# A two-helix minibinder against sigma-70 region 2

The target is region 2 of bacterial sigma-70, the factor that directs RNA polymerase to promoters. The site is a mostly helical surface, with nonpolar side chains beside a polar, acidic stretch and a short loop at one edge.

Target sequence: MREEILIKNLQNGDASALDELISMYYQEILRYCIWHAPDRTQAEDAAQETFLKAVKYLGNFGFSGKFRAFLYKIAANTCIDMQKNKWNQHTALEDLQEEPSYVEKDFKNVEEELVICSLVKNLELKDQEIVLLRFGQNLKLREIAEIVGLPMRTVQSRLKVSLKVIEKEMKGGNLR

Starting binder, 64 residues: SRNFKKLLASLLKKYYTYMYESYMFWLEKSKKNNTKRTIFLTKHWKRKYDEYKKEHDELMEELK

Predicted complex (target, then binder):
């Protein structure tokens, strides 16, 4: 079923359409939230809140554009609000000390997320987001441009520079 | 629409059920390991549950 049809059916209250849209996107939105949240349990909160906000918007407003990019915009804003909470800032320090925690076993893609996170840590925050969306979430440049609010050619240029920086760091930097 | 409100209520119920289970999990954890993190997460999930439950109940009243 095409995504536009699913969205129209969701707006008419079709539970099967909602279930299908969540099934299509929940895992990738959760993976995105893990990058930005203090821990896995708060990432699940952010992912659920993202879908609730999306559904509320679709019930109150007309929708045009790319639904996937729309979800990522909501997720980004939700995670920004979560990171501004000083309670999370304090808790994040304690969470680092309790990293081998009791909730780790149910997230099969954690290792892949951790690898890309470590590769991008030295980039500017905007560039970290671009790299994450492109290689961690497999979004197209046009979708990334819409999410980050930059022209697609700018996203492409910043991505190229970022990949060169990552490549240099993987080679140890000295021998570059 | 009434059908959409029913759908939203169903989603809210699914999420606040998860939030309550998360709250209970962290509450039990805080009794055994009373740390700043376990206290924060217990309060976090209780607040989230209360907010979503309230929204669900208000929506159900509209559907009566």
């Amino acid at each position: 079923m095409r995504e536009e049809i699913l969205i129209k059916n969701l707006q008419n209250g079709d539970a099967s359409a909602l279930d299908e849209l969540i099934s299509m996107y929940y895992q990738e939105i959760l993976r995105y939230c893990i990058w930005h949240a203090p821990d896995r349990t708060q990432a699940e909160d952010a992912a659920q809140e993202t879908f609730l906000k999306a559904v509320k918007y679709l019930g109150n407003f007309g929708f045009s554009g790319k639904f996937r990019a729309f979800l990522y915009k909501i997720a980004a804003n939700t995670c920004i609000d979560m990171q501004k909470n000083k309670w999370n800032q304090h808790t994040a320090l304690e969470d680092l000390q309790e990293e081998p925690s009791y909730v780790e076993k149910d997230f099969k893609n954690v290792e892949e997320e951790l690898v890309i996170c470590s590769l991008v840590k030295n980039l500017e925050l905007k560039d970290q987001e671009i790299v994450l969306l492109r290689f961690g979430q497999n979004l197209k440049l046009r979708e990334i441009a819409e999410i980050v609010g930059l022209p697609m050619r700018t996203v492409q240029s910043r991505l190229k520079v970022s990949l060169k920086v990552i490549e240099k760091e993987m080679k140890g930097g000295n021998l570059r | 629409s009434r059908n959409f409100k029913k759908l939203l209520a169903s989603l809210l119920k699914k999420y606040y059920t998860y939030m309550y289970e998360s709250y209970m999990f962290w509450l039990e954890k805080s009794k055994k390991n009373n740390t700043k993190r376990t206290i924060f997460l217990t309060k976090h999930w209780k607040r989230k549950y209360d907010e979503y439950k309230k929204e669900h109940d208000e929506l159900m009243e509209e559907l009566k």

All structures and binding effects described here are predicted, and none is measured. Each design is compared with the baseline, meaning the best binder up to that point. Target residues are labelled as such, and all others belong to the binder.

## Charged and aromatic side chains on both helices

Introducing K36M and E55N into the binder greatly lowers its predicted affinity for the target. In the baseline, these helix 2 residues both reach the target: K36 rests against target E94, and E55 forms a salt bridge with target K56. The design cannot be placed reliably on the target. Losing complementary charges may be the cause, though either edit could be responsible, and neither is kept.

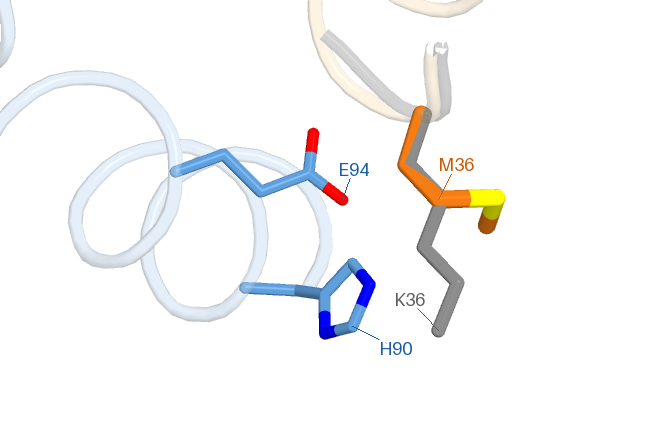
K36M is overlaid on the baseline pose near target H90 and E94, with the old side chain gray, the new one orange and target residues blue. These views use one predicted model apiece and draw its polar contacts as dashes; the text follows the consensus of the predictions, so the two can differ.

With Y15F and F40K, the binder is expected to bind about as tightly. On helix 1, Y15 lies against target Q48 and L52, while F15 meets target Q48 and F51 in a shifted pose, suggesting that the ring can serve without its hydroxyl. Position 40, on helix 2, only grazes the target in either form. The baseline stands.

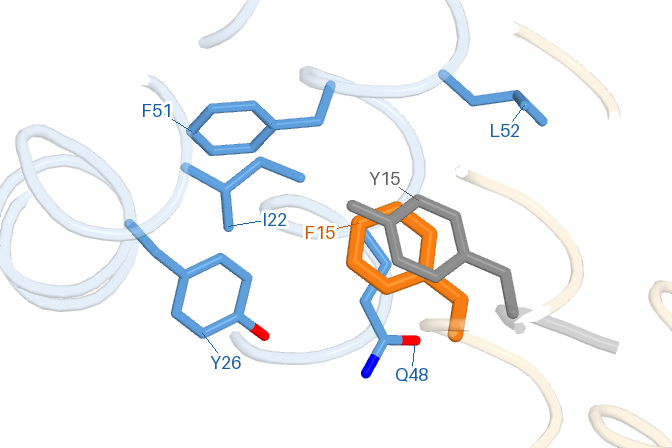
Y15F is shown with target I22, Y26, Q48, F51 and L52.

With F4T and W45Y, the modelled binder appears to bind the target far more tightly. F4, early in helix 1, touches target V55 and G59, whereas the smaller T4 retains only target V55. On helix 2, the hydrogen bond from W45 to target T41 gives way to one from Y45 to target E44, whose carboxylate suits a hydroxyl donor.

The pose shifts, bringing N3 against target G13, L7 against target V55 and L8 against target L52, while Y18 loses its hydrogen bond to target E44. The smaller side chains may let the binder settle more favorably, but their effects cannot be separated. Both edits enter the baseline.

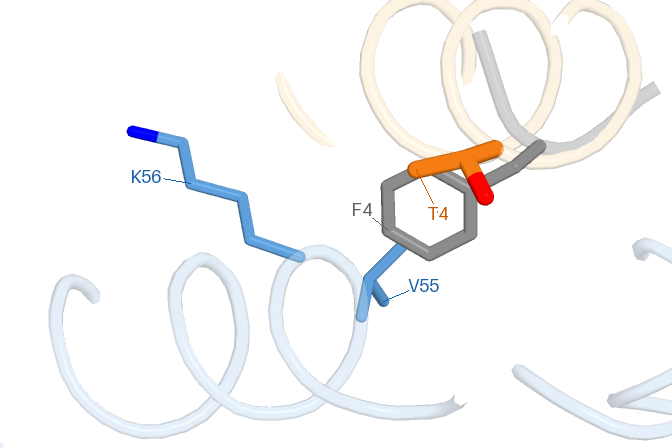
F4T is shown near target V55 and K56, with the old binder overlaid on the new pose.

## The face opposite target Q48 and L52

Introducing L8D and Y52E sharply lowers the binder's computed affinity. L8 on helix 1 nestles against target L52, V55 and K56, and Y52 on helix 2 lies against target Q48 and hydrogen-bonds to it. No dependable pose emerges for the design. Plausibly, aspartate is costly to bury on a nonpolar patch, and glutamate is repelled by the target's nearby acids. Both edits are dropped.

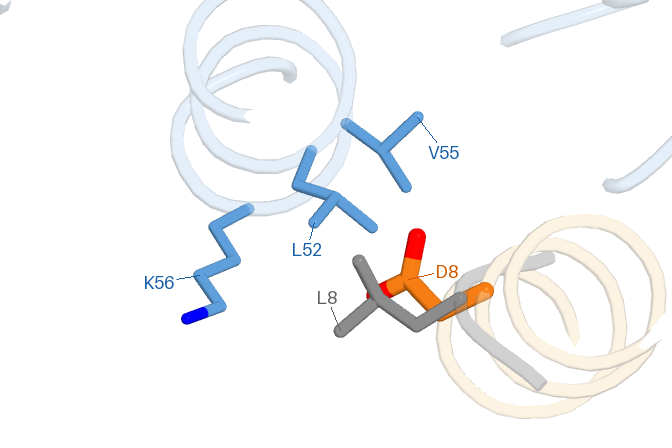
L8D is overlaid on the baseline pose beside target L52, V55 and K56.

With L12G and Y15N, the binder is expected to bind far less tightly. Both original side chains cover target L52, and Y15 also hydrogen-bonds to the backbone of target Q48. The design adopts a different pose, where N15 hydrogen-bonds to target R31 and G12 only brushes target F135. The edits probably remove too much nonpolar surface, and glycine may also loosen helix 1. Neither is retained.

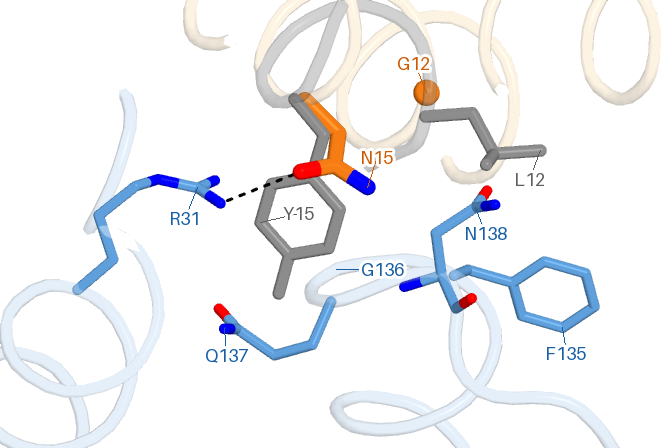
Y15N and L12G are shown near target R31, F135 and Q137, with the old binder overlaid on the new pose.

With K14E and Y52E, the binder appears in the model to bind much more weakly. K14 on helix 1 forms a salt bridge with target D19, which glutamate would be expected to repel, and Y52E again removes the ring beside target Q48. The new pose is too uncertain to interpret. Y52E is shared with the L8D design, so it could account for both losses. The baseline is unchanged.

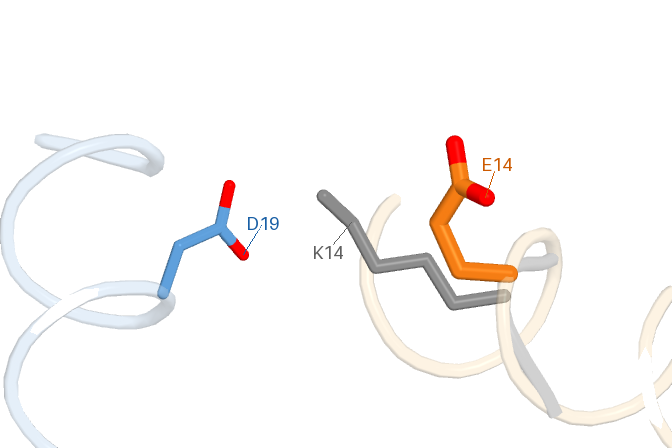
K14E is overlaid on the baseline pose next to target D19.

Introducing Y15R and F40Y greatly reduces predicted affinity. In a shifted pose, R15 gains a salt bridge with target D45 but gives up tyrosine's contact with target L52 and its hydrogen bond to the backbone of target Q48. Y40 reaches target N85, whereas F40 hardly engages the target. The new charge pair may be a poor substitute for ring packing, and the edits are set aside.

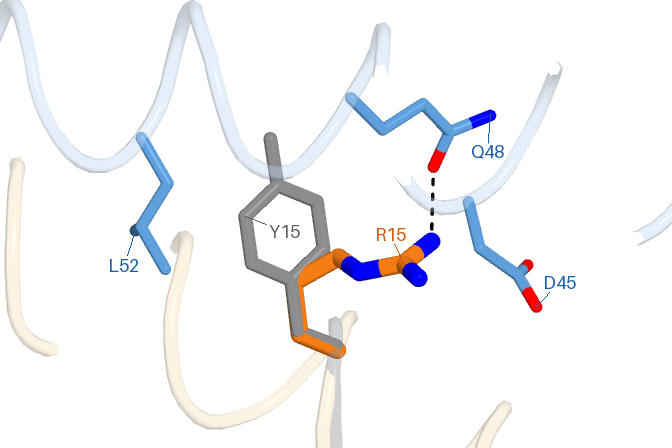
Y15R is shown with target D45, Q48 and L52, with the old binder overlaid on the new pose.

## Helix 2 near target T41

With K36E and F40K, the binder is expected to bind about as tightly as the baseline. K36 and F40 only skim target E99 and T41, respectively, and their replacements make no lasting contact. Both positions seem peripheral in this pose, which would explain why even a charge reversal is tolerated. Neither edit is adopted.

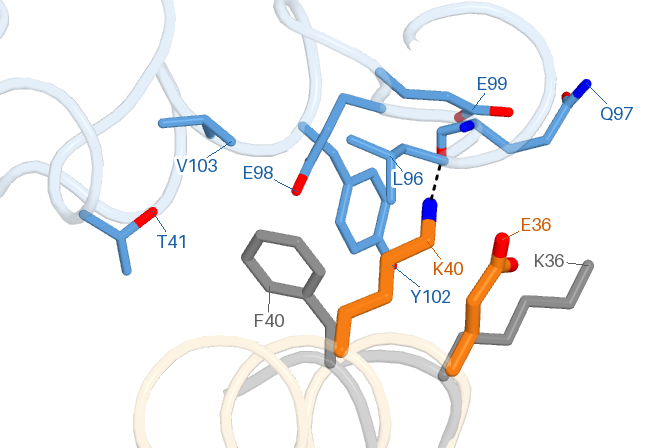
F40K and K36E are shown with target residues including T41, E98 and E99.

With H44K and D50E, the modelled binder appears to bind less tightly. K44 keeps histidine's contact with target T41 and adds a salt bridge with target D45, while position 50 has no stable contact before or after. Elsewhere, the hydrogen bonds from Y15 to target Q48 and from Y45 to target E44 disappear. These losses may outweigh the gains, and the baseline stands.

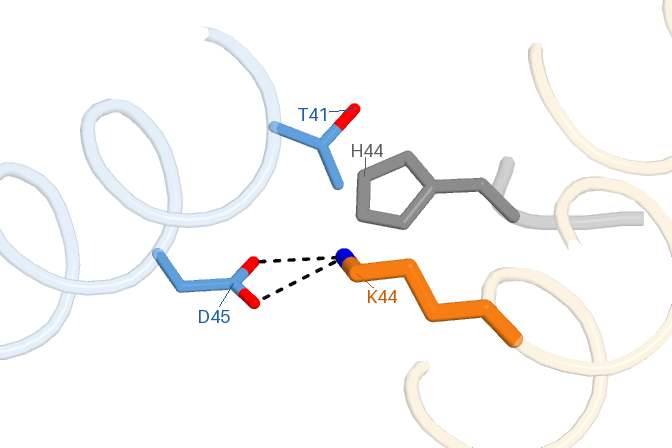
H44K is shown with target T41 and D45.

## Along helix 1

Introducing L12Y and Y18W raises the binder's predicted affinity. Y12 preserves leucine's contact with target L52. Y18 only grazes target E44 and Q48, whereas the larger W18 rests against target Y26. K14 also gains contact with target I22, and Y45 packs against target E44. The aromatic pairing is a plausible source of the gain, although L12Y may contribute. This design becomes the baseline.

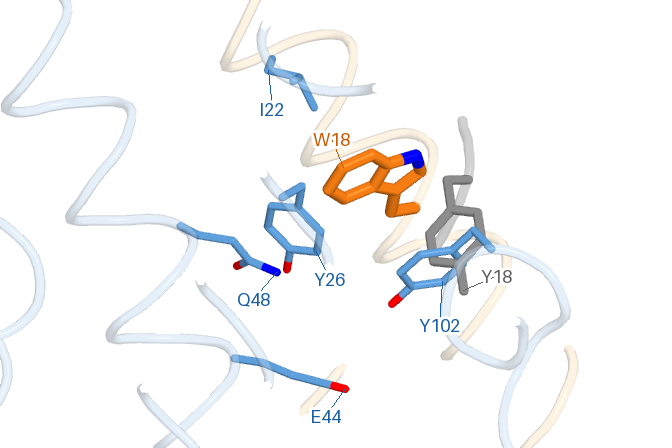
Y18W is shown with target I22, Y26, E44, Q48 and Y102.

With L7V and Y15F, binding is expected to be about as tight. V7 reaches the same target residues as leucine: L10, G13, L18 and V55. F15 loses the backbone hydrogen bond but still lies against target Q48 and L52, again suggesting that the ring matters more than the hydroxyl. The edits are not carried forward.

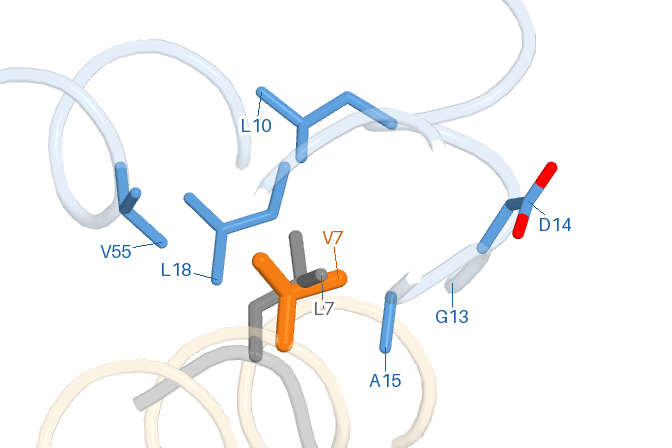
L7V is shown with target L10, G13, D14, A15, L18 and V55.

With L8R and F25W, the binder appears in the model to bind about as tightly. L8 contacts target L52, V55 and K56, while R8 merely brushes target V55. Position 25 has no persistent contact in either form. The contacts do not explain why losing the leucine's packing costs so little. The baseline is retained.

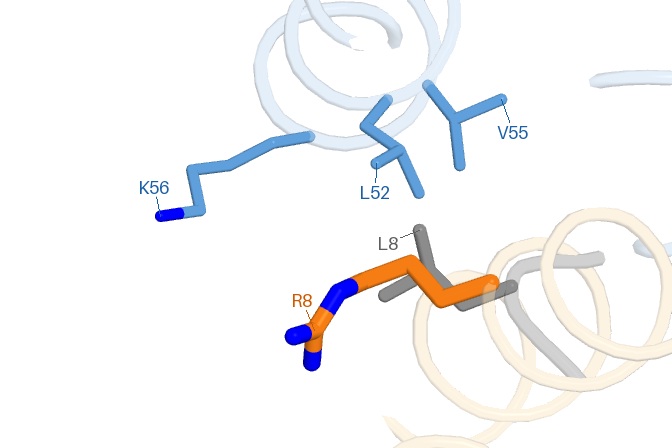
L8R is shown with target L52, V55 and K56.

Introducing L7I and S10T leaves computed affinity about the same. I7 keeps leucine's partners and adds target D14, and T10 sits against target A15 and L18, which serine scarcely reaches. These small additions coincide with the loss of a hydrogen bond from N3 to the backbone of target N12. Neither edit is kept.

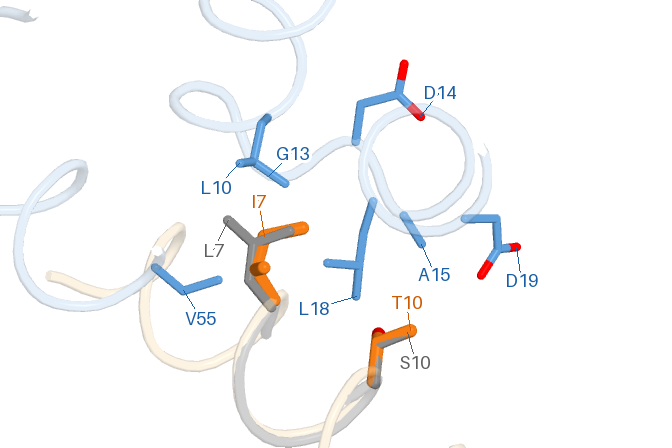
L7I and S10T are shown with target residues including L10, D14, A15 and L18.

With Y15H and M19L, the binder is expected to bind less tightly. H15 reproduces tyrosine's contacts with target Q48 and L52, including the backbone hydrogen bond, and position 19 remains at the fringe of target Q48. Histidine's smaller, more polar ring may cover this surface less well, although Y52 also loses its hydrogen bond to target Q48 and a role for M19L cannot be excluded. Both edits are dropped.

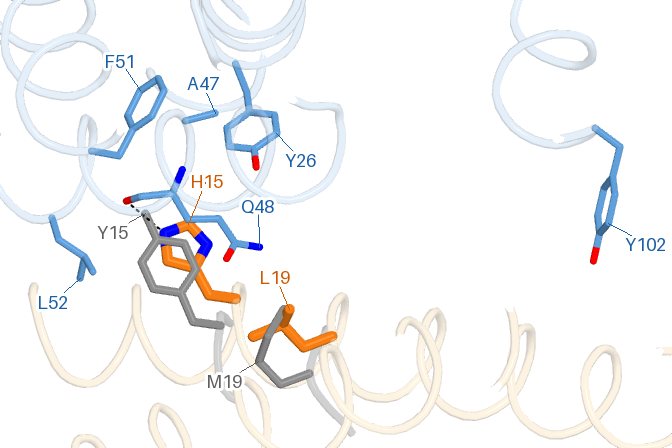
Y15H and M19L are shown with target residues including Y26, Q48, F51 and L52.

With L7A and S10F, the modelled binder appears to bind about as tightly. A7 retains only glancing contact with target L10, L18 and V55, while F10 spreads over target A15, L18 and D19, where serine makes little contact. The added ring may offset the shortened side chain one turn away. The baseline stays as it is.

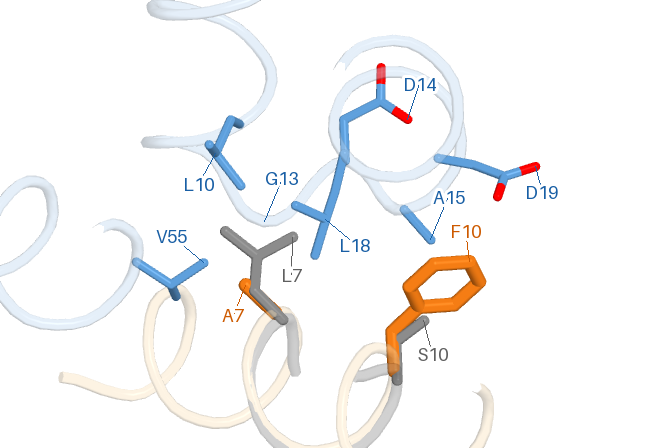
L7A and S10F are shown with target residues including L10, A15, L18, D19 and V55.

Introducing Y15F and F25Y roughly preserves predicted affinity. F15 keeps tyrosine's packing against target Q48 and L52 without the hydrogen bond, and position 25 still makes no sustained contact. This is the clearest indication that the hydroxyl of Y15 is dispensable. The edits are not adopted.

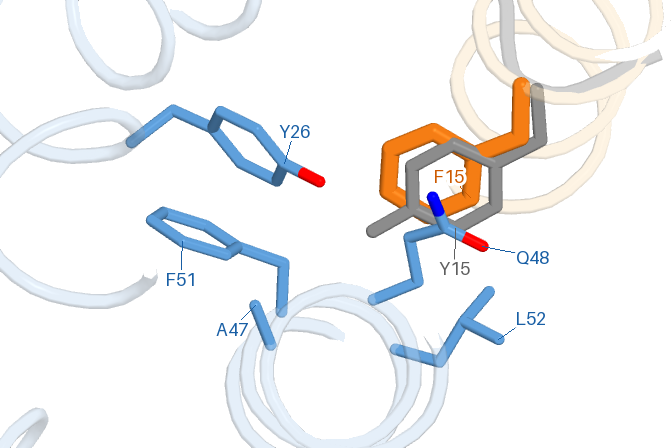
Y15F is shown with target Y26, A47, Q48, F51 and L52.

With N3V and F25M, the binder is expected to bind about as tightly. N3 touches the loop at target N12 and G13 and hydrogen-bonds to its backbone, whereas V3 only skims it. M25, like F25, has no regular partner on the target. The loop contact therefore seems to contribute little, and the baseline stands.

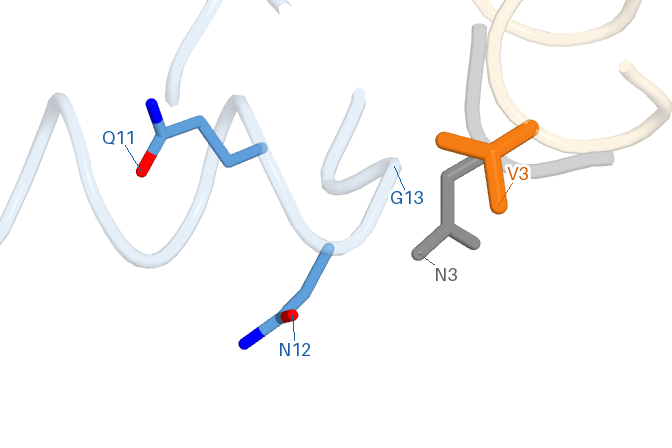
N3V is shown with target Q11, N12 and G13.

## The whole interface

The best design in the series carries F4T, L12Y, Y18W and W45Y, and is predicted to bind far more tightly than the starting binder, with a confidently modelled interface.

Final sequence: SRNTKKLLASLYKKYYTWMYESYMFWLEKSKKNNTKRTIFLTKHYKRKYDEYKKEHDELMEELK

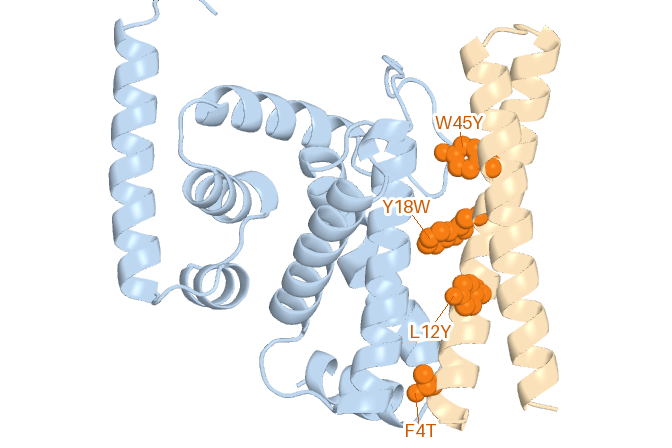
The final complex is shown with the target pale blue, the binder pale orange and the side chains that differ from the start as orange spheres.

The predictions favor a largely nonpolar face on helix 1, with L7, L8, L11 and Y12 covering the patch around target L18, F51, L52 and V55. Position 15 does best with tyrosine or phenylalanine, and designs with histidine, asparagine or arginine there all fare worse, each alongside another edit. T4 and Y45 are favored as a pair, as are Y12 and W18, the latter reaching target Y26.

Around this face, the favored design matches polar partners: K14 with target D19, Y45 with target E44, K48 with target D45 and Y52 with target Q48, while H44 rests on target T41. Positions 3, 7, 10 and 25 accept the replacements tried, and position 8 accepts arginine.

Although paired edits leave individual causes uncertain, the predictions argue against acidic side chains at positions 8, 14 and 52, glycine at position 12, and removing the charges at positions 36 and 55 together. They also disfavor gaining a salt bridge to target D45 at the expense of existing packing and hydrogen bonds.